# Learning the surface of VapC, one substitution at a time

The target is Ribonuclease VapC from Gammaproteobacteria, a toxin of the VapBC toxin–antitoxin family. The binder is a 72-residue minibinder. Structures and binding effects alike are computed here, not measured.

Target sequence: MSCMSDEVWFLDTNVLVYLFDVDAPAKKAVAERVFREPANLRLSTQVLQEFYVTVTRKLGRPLQPEQALQAVTHFQTYPVTTITSALVTRGIQRSIDARLSLWDSLIVETALAARADRLVTEDLQDGWTLGTLRIWNPFKA

Starting design: MSEEEEEELERTVRDIRRQFLDLIILSIELERDGGSDGNEELFKEILKKVKKAQKEVRKLMDEIIEKRERRR

Backbone model:
């Protein structure tokens, strides 16, 4: 009944992006709350790559590259799953079997590899379960 | 190290990591909104405090780890 029993949450890219999106204050507040919860947060190298591209190129008020690198450097202090060739192969197989995009399939496989209890994302069906992994969209009202 | 001590260390590291993230977000927001003449000195002072806080938290963490090593 301690932090050892806290859930493991794998974070999809938008959870990180919203921390820096001043044009979406409601979603920013939700993302900040996710980082304050008593959960063990997990990331991947793909999430960090997508975060960099999104915050420097797609936000209404983009971060400078040096600011984005500062954030990425800090995010690397969380456990980060490296996307290996084996993981890519499992993601491709899942996309074929489940008829999901490669990106959705890879994030799911990566969350499973990280032994996550929840995949925190905006982009998949909230409440869907895959074994012990639950999809959770904290951005729904 | 006992199981309880491991859990306390893990919780402490989690809290420190989260606080560092908050400080990074704040500094970036100030850099984006700063640059007016009215904000330059405030911006410099806040960044100075952020860097000082980072150093102090690292020092405290090192001291906690060192104390636990000496108990053995």
């Amino acid at each position: 009944m301690s932090c050892m029993s806290d859930e493991v949450w794998f974070l999809d890219t938008n959870v990180l992006v919203y921390l820096f999106d001043v044009d979406a204050p409601a979603k920013k507040a939700v993302a900040e709350r996710v980082f304050r919860e008593p959960a063990n947060l997990r990331l991947s190298t793909q999430v960090l790559q997508e975060f960099y591209v999104t915050v420097t190129r797609k936000l209404g008020r983009p971060l400078q590259p040096e600011q984005a690198l500062q954030a990425v450097t800090h995010f690397q202090t969380y456990p980060v799953t490296t996307i290996t060739s084996a993981l890519v192969t499992r993601g491709i197989q899942r996309s074929i079997d489940a008829r999901l995009s490669l990106w959705d399939s890879l994030i799911v496989e990566t969350a499973l590899a990280a032994r996550a209890d929840r995949l925190v994302t905006e982009d998949l069906q909230d409440g869907w379960t895959l074994g012990t992994l639950r999809i959770w969209n904290p951005f729904k009202a | 190290m006992s199981e309880e001590e491991e859990e306390e260390l893990e919780r402490t590291v989690r809290d420190i990591r989260r606080q560092f993230l908050d400080l990074i977000i704040l500094s970036i927001e100030l850099e984006r909104d700063g640059g007016s003449d009215g904000n330059e000195e405030l911006f410099k002072e806040i960044l100075k405090k952020v860097k000082k806080a980072q150093k102090e938290v690292r020092k405290l963490m090192d001291e906690i780890i060192e104390k636990r090593e000496r108990r053995r």

How does the starting design sit? In the predicted complex, its first helix lies along the target and makes the main contacts. A greasy stripe of L21, I24, I25 and I28 faces the target's L19, F20, F35, L63, Q67, Q70, H74 and F75, while F20 of the binder also rests on H74. Polar residues surround that stripe. Binder R14 pairs with D6 and N40, R17 reaches H74 and T77, E29 pairs with K28, E31 bonds to Q67, and R32 holds the backbones of F20 and R61. Near the helix's start, E7 touches M4.

## 1. E10R + R17E

What happens when two charges on the first helix are swapped? Binder E10 only grazes the target's C3. R17 does more: its backbone hydrogen-bonds to H74, its side chain hydrogen-bonds to the backbone of T77, and it lies against T77 and Y78.

The double substitution underperforms the working design in silico. The model offers no trustworthy pose, so new contacts can't be read. Glutamate is shorter than arginine and oppositely charged, so it probably can't replace R17's contacts, though E10R may share the blame.

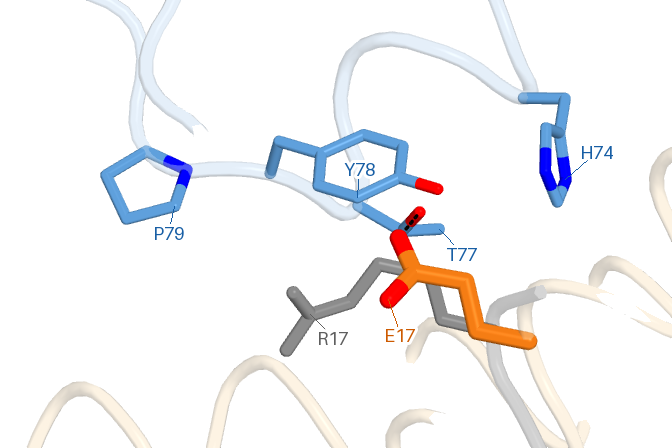
R17E near the target's H74, T77, Y78 and P79, with the old side chain gray, the new one orange and the target's residues blue. Only one of the repeated predictions is pictured each time, with dashes for its possible hydrogen bonds; some don't hold up in repeat predictions, and the text doesn't count them.

## 2. R17V + L21I + I24N + I25W

Can the center of the helix be repacked all at once? R17 has the contacts just described. L21 sits among L19, F35, H74 and F75, I24 meets Q70 and H74, and I25 covers L19 and F20.

This version is far less likely to bind, by the model, and its pose is too uncertain to interpret. A plausible reason is that polar asparagine and bulky tryptophan both suit a close-packed greasy stripe poorly. With four substitutions together, no single culprit can be named.

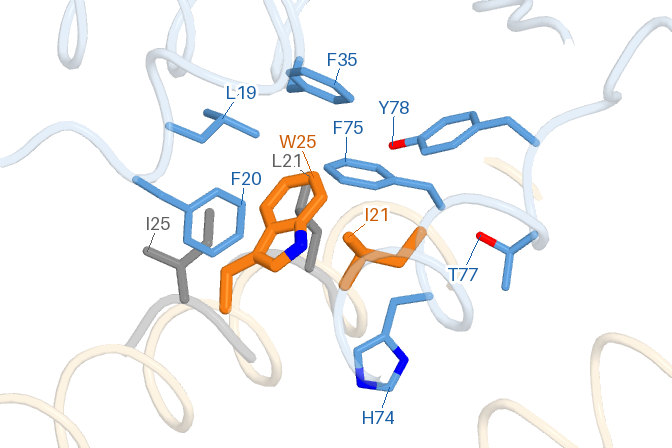
L21I and I25W near the target's L19, F20, F35, H74, F75, T77 and Y78.

## 3. E7G + R14Y + I25N + I28A

What if contacts are altered along the whole length of the helix? E7 touches M4, R14 forms a salt bridge with D6 and a hydrogen bond to N40, I25 covers L19 and F20, and I28 nestles against F20, L63 and Q67.

The predicted result falls far below the working design, again without a dependable pose. Tyrosine has no positive charge to offer D6, and asparagine and alanine give up greasy surface, so several losses may add up. Which matters most stays open.

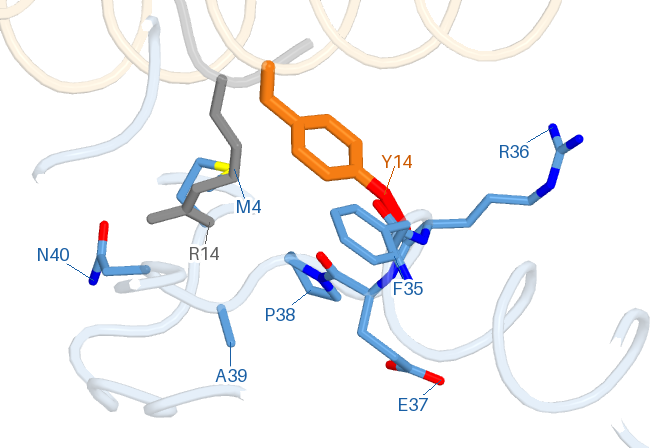
R14Y near the target's M4, F35, R36, E37, P38, A39 and N40.

## 4. R11W + R17M

Could a greasy side chain of similar length stand in for R17? Methionine tests that at the H74 and T77 contacts, while R11, which only skims C3, becomes tryptophan.

The pair underperforms in silico, and the model doesn't settle on a reliable pose. Methionine can lie against T77 and Y78 but can't supply a side-chain hydrogen bond to T77's backbone, which may be the cost. The new tryptophan could also contribute.

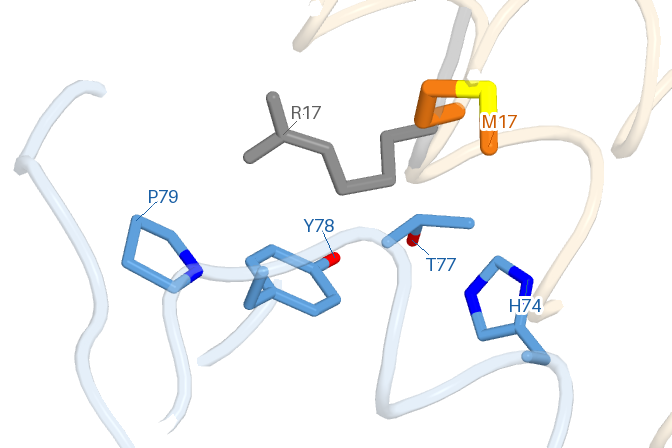
R17M near the target's H74, T77, Y78 and P79.

## 5. R11S + I28H

Does the spot beside F20, L63 and Q67 tolerate a polar ring? I28 fills it with a purely greasy side chain, and histidine replaces it. R11, still only near C3, becomes serine.

By the model, this design is less likely to bind than the working one, and its placement is unclear. Histidine is more polar than isoleucine, so it is probably a poorer partner for F20 and L63. R11S came along too, so the inference is tentative.

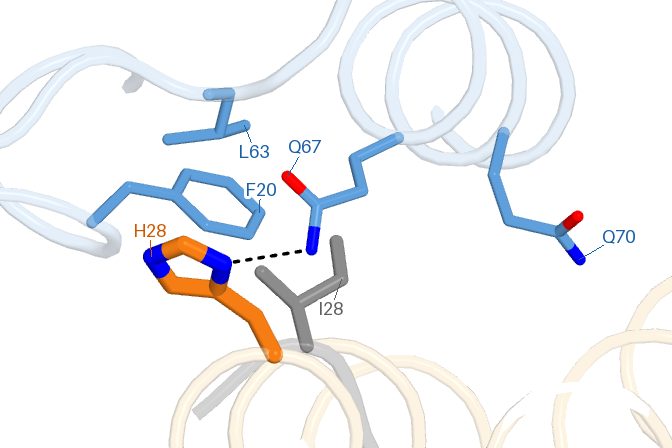
I28H near the target's F20, L63, Q67 and Q70.

## 6. E6I + F20I

Must the residue resting on H74 be aromatic? Binder F20 touches H74 alone, and isoleucine replaces it. E6, which has no steady contact with the target, also becomes isoleucine.

The pair outperforms the working design in silico by a plain margin, and is carried forward. I20 still rests on H74, I6 still touches nothing steadily, and E29 gains contact with V22. These contacts don't fully explain the gain, and the two substitutions can't be separated.

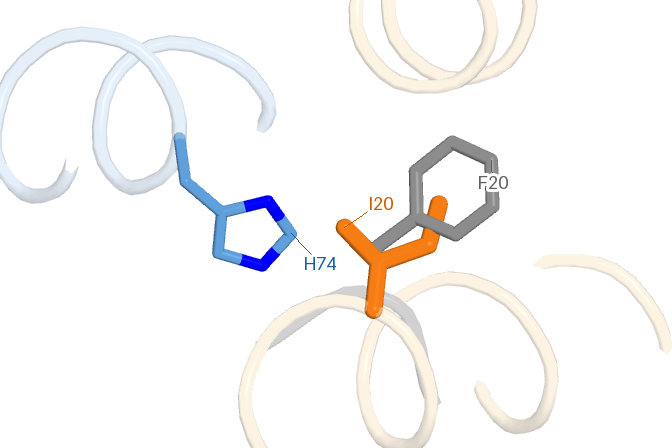
F20I beside the target's H74.

## 7. I20A + I25T

How much greasy surface can the stripe lose? The new I20 rests on H74, and I25 covers L19 and F20. Alanine and threonine take their places.

The model rates this variant far less likely to bind, with no pose worth reading in detail. Both replacements are smaller, and threonine is also more polar, so lost greasy contact is a reasonable explanation. The shares of the two positions remain unknown.

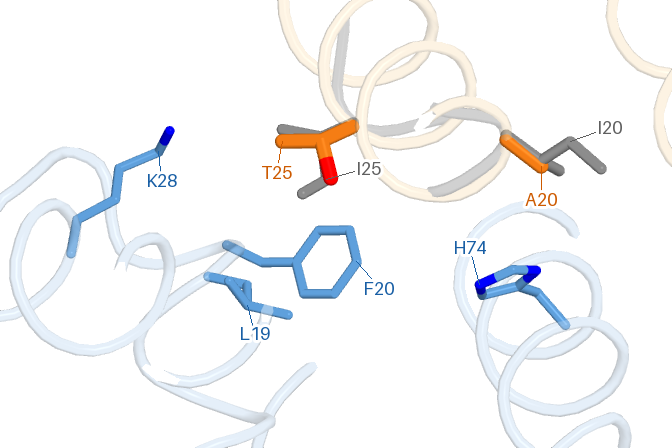
I20A and I25T near the target's L19, F20, K28 and H74.

## 8. E10Y + R18L

Is a positive charge welcome next to the target's own R36? Binder R18 lies against F35 and R36, with like charges close together. Leucine removes that charge, while E10, now just grazing N40, becomes tyrosine.

Predicted binding is essentially level, so the working design stays. L18 keeps its contact with F35 and R36, and Y10 hydrogen-bonds to N40. Yet R14 loses both D6 and N40 and settles against P38 instead. Gains and losses may simply offset each other.

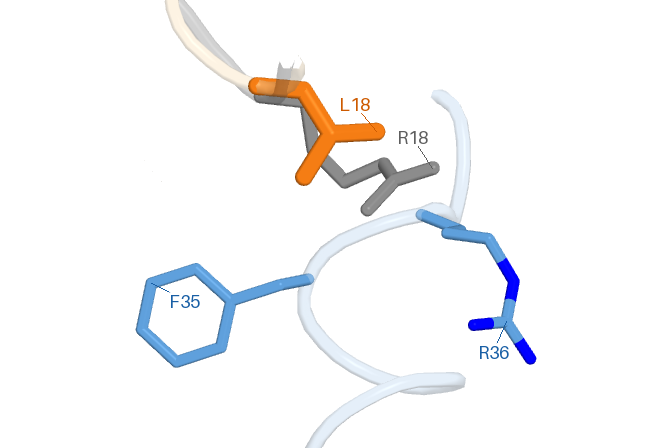
R18L near the target's F35 and R36.

## 9. R14M + Q54H

What does R14 contribute through its charge? It holds D6 and N40, and methionine replaces it. On the second helix, Q54 hydrogen-bonds to H74 and lies against it, and histidine takes over there.

The variant underperforms in silico. H54 keeps both of its predecessor's contacts with H74, whereas M14 trades D6 and N40 for M4. Elsewhere, L47 reaches Q70 and E29 leaves V22. The lost charge pairing at D6 is the likelier reason, although the substitutions were not tested apart.

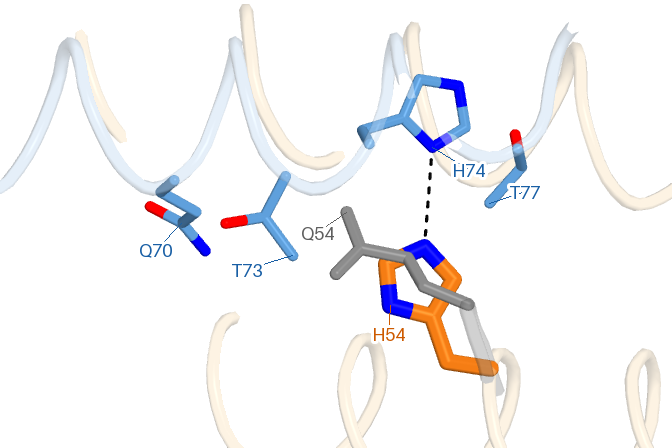
Q54H near the target's Q70, T73, H74 and T77.

## 10. R14F + R17L + I20P + R58F

Can greasy residues replace three arginines at once? R14 pairs with D6 and N40, R17 reaches H74 and T77, and R58 on the second helix hydrogen-bonds to the backbone of Q76. The fourth substitution puts proline where I20 meets H74.

This one is far less likely to bind, by the model, and its pose can't be trusted. Proline tends to disrupt the middle of a helix, and three positive charges vanish as well. Any of these could contribute, and the test can't divide the loss.

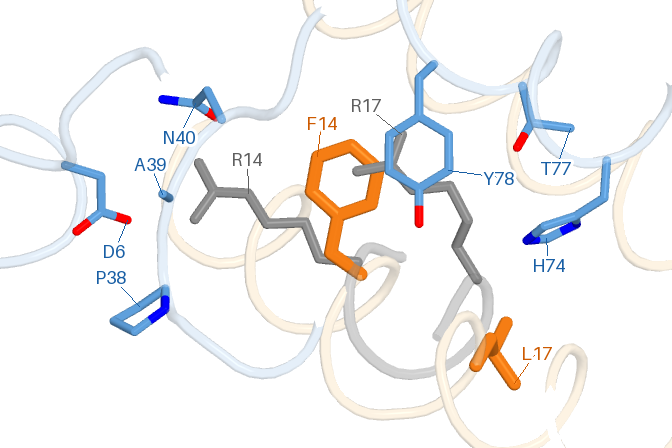
R14F and R17L, laid onto the earlier design's pose, near the target's D6, P38, A39, N40, H74, T77 and Y78.

## 11. E10H + R17H + L21H + E29L

How does the interface take three histidines and a lost acid? E10 grazes N40, R17 holds H74 and T77, L21 sits among L19, F35, H74 and F75, and E29 touches V22 while pairing with K28.

The prediction barely moves, so the working design stands. H10 hydrogen-bonds to the backbone of S2, H17 to T77, and H21 to H74. On the other side, H21 leaves L19 and F75, L29 gives up K28 for F20, and E31 loses Q67. New polar contacts may be paying for lost ones.

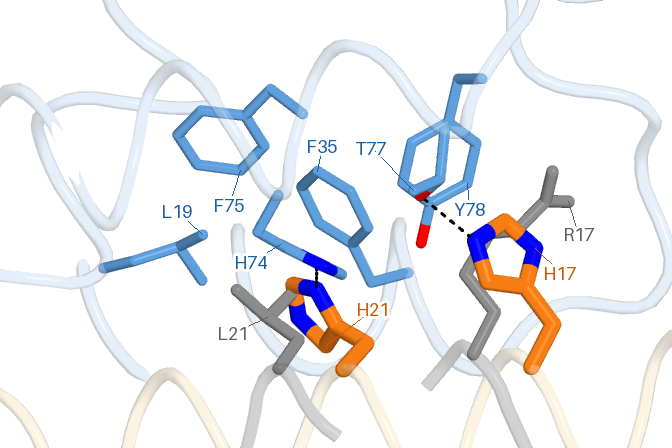
R17H and L21H near the target's L19, F35, H74, F75, T77 and Y78.

## 12. R17Q + R32M

Are two more arginines better neutral? R17 bonds to H74 and T77 and touches Y78. R32 hydrogen-bonds to the backbone of R61 and lies against that residue, but the two carry the same charge.

The pair outperforms the working design in silico, plainly, and becomes the new one. Q17 keeps the bonds to H74 and to T77's backbone, and adds another to T77. M32 still covers R61, now with a hydrogen bond from its own backbone. Relief of like charge at R61 may help, but credit can't be split between the two.

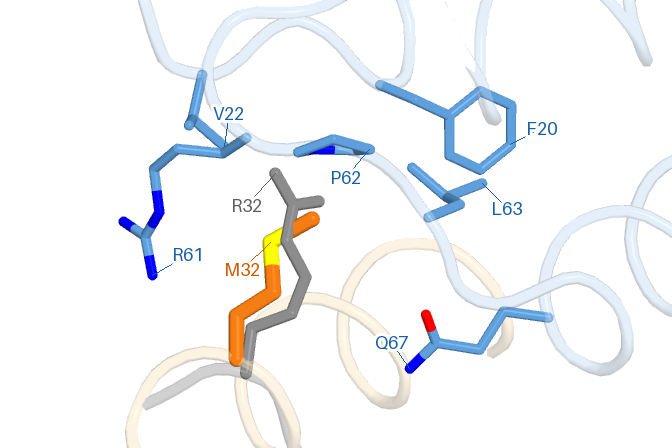
R32M near the target's F20, V22, R61, P62, L63 and Q67.

## 13. I24M + I65M

Does a longer, more flexible side chain find more to hold? I24 touches H74, and I65 on the second helix touches P79. Both become methionine.

Predicted binding is about the same, and the substitutions are not kept. M24 does spread over F20, Q70, A71 and H74, and M65 still meets P79, but I28 loses L63. More contacts, then, need not mean better predicted binding. Flexible methionine may pay for its reach in lost freedom.

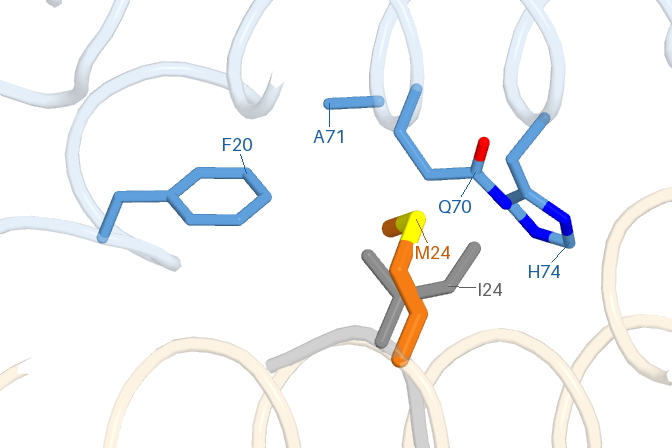
I24M near the target's F20, Q70, A71 and H74.

## 14. M32V + L47Y

Would a shorter greasy residue serve beside R61? M32 covers R61 and bonds to it through its backbone. Valine replaces it, while L47, which rests on Q70 from the second helix, becomes tyrosine.

The result is less likely to bind, by the model. V32 loses R61 and comes only near Q67, whereas Y47 still rests on Q70. R14 also lets go of A39, and I65 of P79. Valine is probably too short to cover R61 as methionine does, though L47Y may play a part.

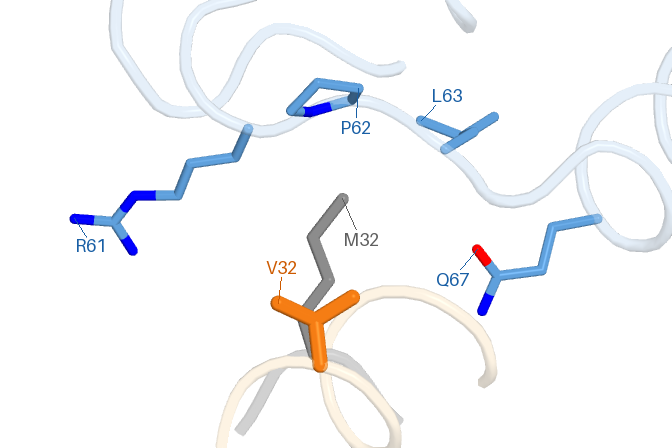
M32V near the target's R61, P62, L63 and Q67.

## 15. I25A + E29D

What if two side chains are merely trimmed, each keeping its general character? I25 covers L19 and F20. E29 pairs with K28 and touches V22.

The trimmed version falls far behind in silico. A25 keeps F20 but loses L19, and D29 keeps K28 but loses V22. New contacts from R11 and R14 to M4, and from I24 to Q70, don't make up for it. Shorter side chains leave less greasy contact, which likely hurts, but the two trims were made together.

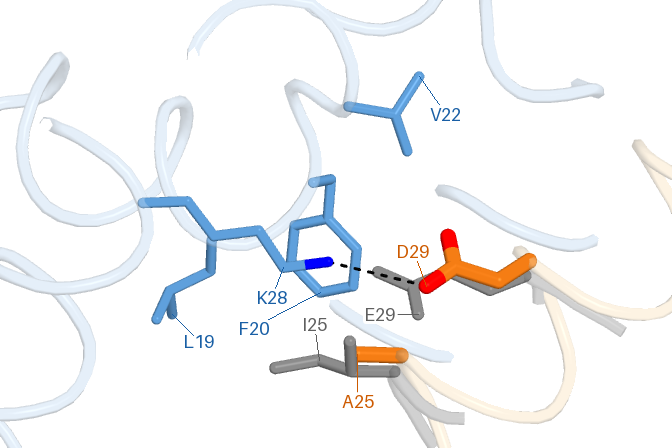
I25A and E29D near the target's L19, F20, V22 and K28.

## 16. R18Y + S27L + V50I + V57L

What could suit F35 and R36 better than an arginine? R18 lies against R36 with like charges close. Tyrosine replaces it. S27 and V50 have no steady contact, V57 only brushes T77, and all three become larger greasy residues.

This combination is far more likely to bind, by the model, and is carried forward. Y18 covers F35 and R36 and hydrogen-bonds to R36. L57 now rests on T77, L27 and I50 come near Q70, and I24 regains it. Q54, R58 and I65 each lose a contact. Swapping a like charge for a neutral aromatic ring is a likely help, but four substitutions share the credit.

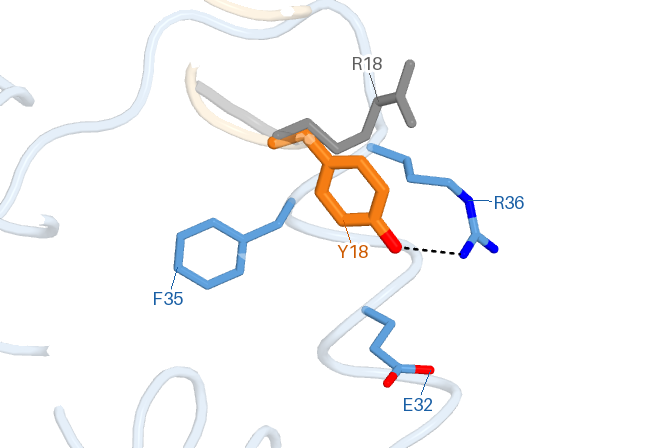
R18Y near the target's E32, F35 and R36.

## What this target wants from a binder

The last working design is also the best overall, predicted to be far better than the start.

Final design: MSEEEIEELERTVRDIQYQILDLIILLIELEMDGGSDGNEELFKEILKKIKKAQKELRKLMDEIIEKRERRR

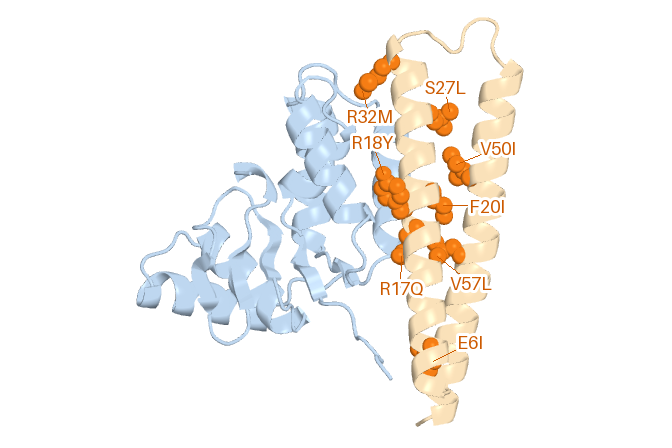
The whole final complex, with the target pale blue, the binder pale orange, and the side chains that differ from the start as orange spheres.

The predictions favor a first helix with a well-filled greasy stripe. I25 against L19 and F20, and I28 against F20 and L63, call for sizable greasy side chains; every polar or smaller replacement tried there came with a loss, though always in company. L21 and I24 belong to the same stripe but look more forgiving: a histidine at 21 and a methionine at 24 each appeared in designs that held level. At position 20, isoleucine suits H74, while alanine and proline appeared only in losing combinations.

Around the stripe, polarity should match the target. Position 14 favors arginine, facing D6 and N40, since tyrosine, methionine and phenylalanine all came with losses. Position 17 favors a side chain that can hydrogen-bond to T77: glutamine did best, histidine held level, and greasy or acidic choices went with losses. At 29, glutamate can both pair with K28 and reach V22, though leucine was tolerated in one mixture.

Near the target's arginines, the predictions favor neutral side chains with reach: tyrosine at 18 beside R36, and methionine rather than valine at 32 beside R61. What to avoid is polar or undersized residues in the stripe, lost charge at D6, and added positive charge beside R36 or R61. Because substitutions nearly always came in groups, these remain leanings to test one at a time.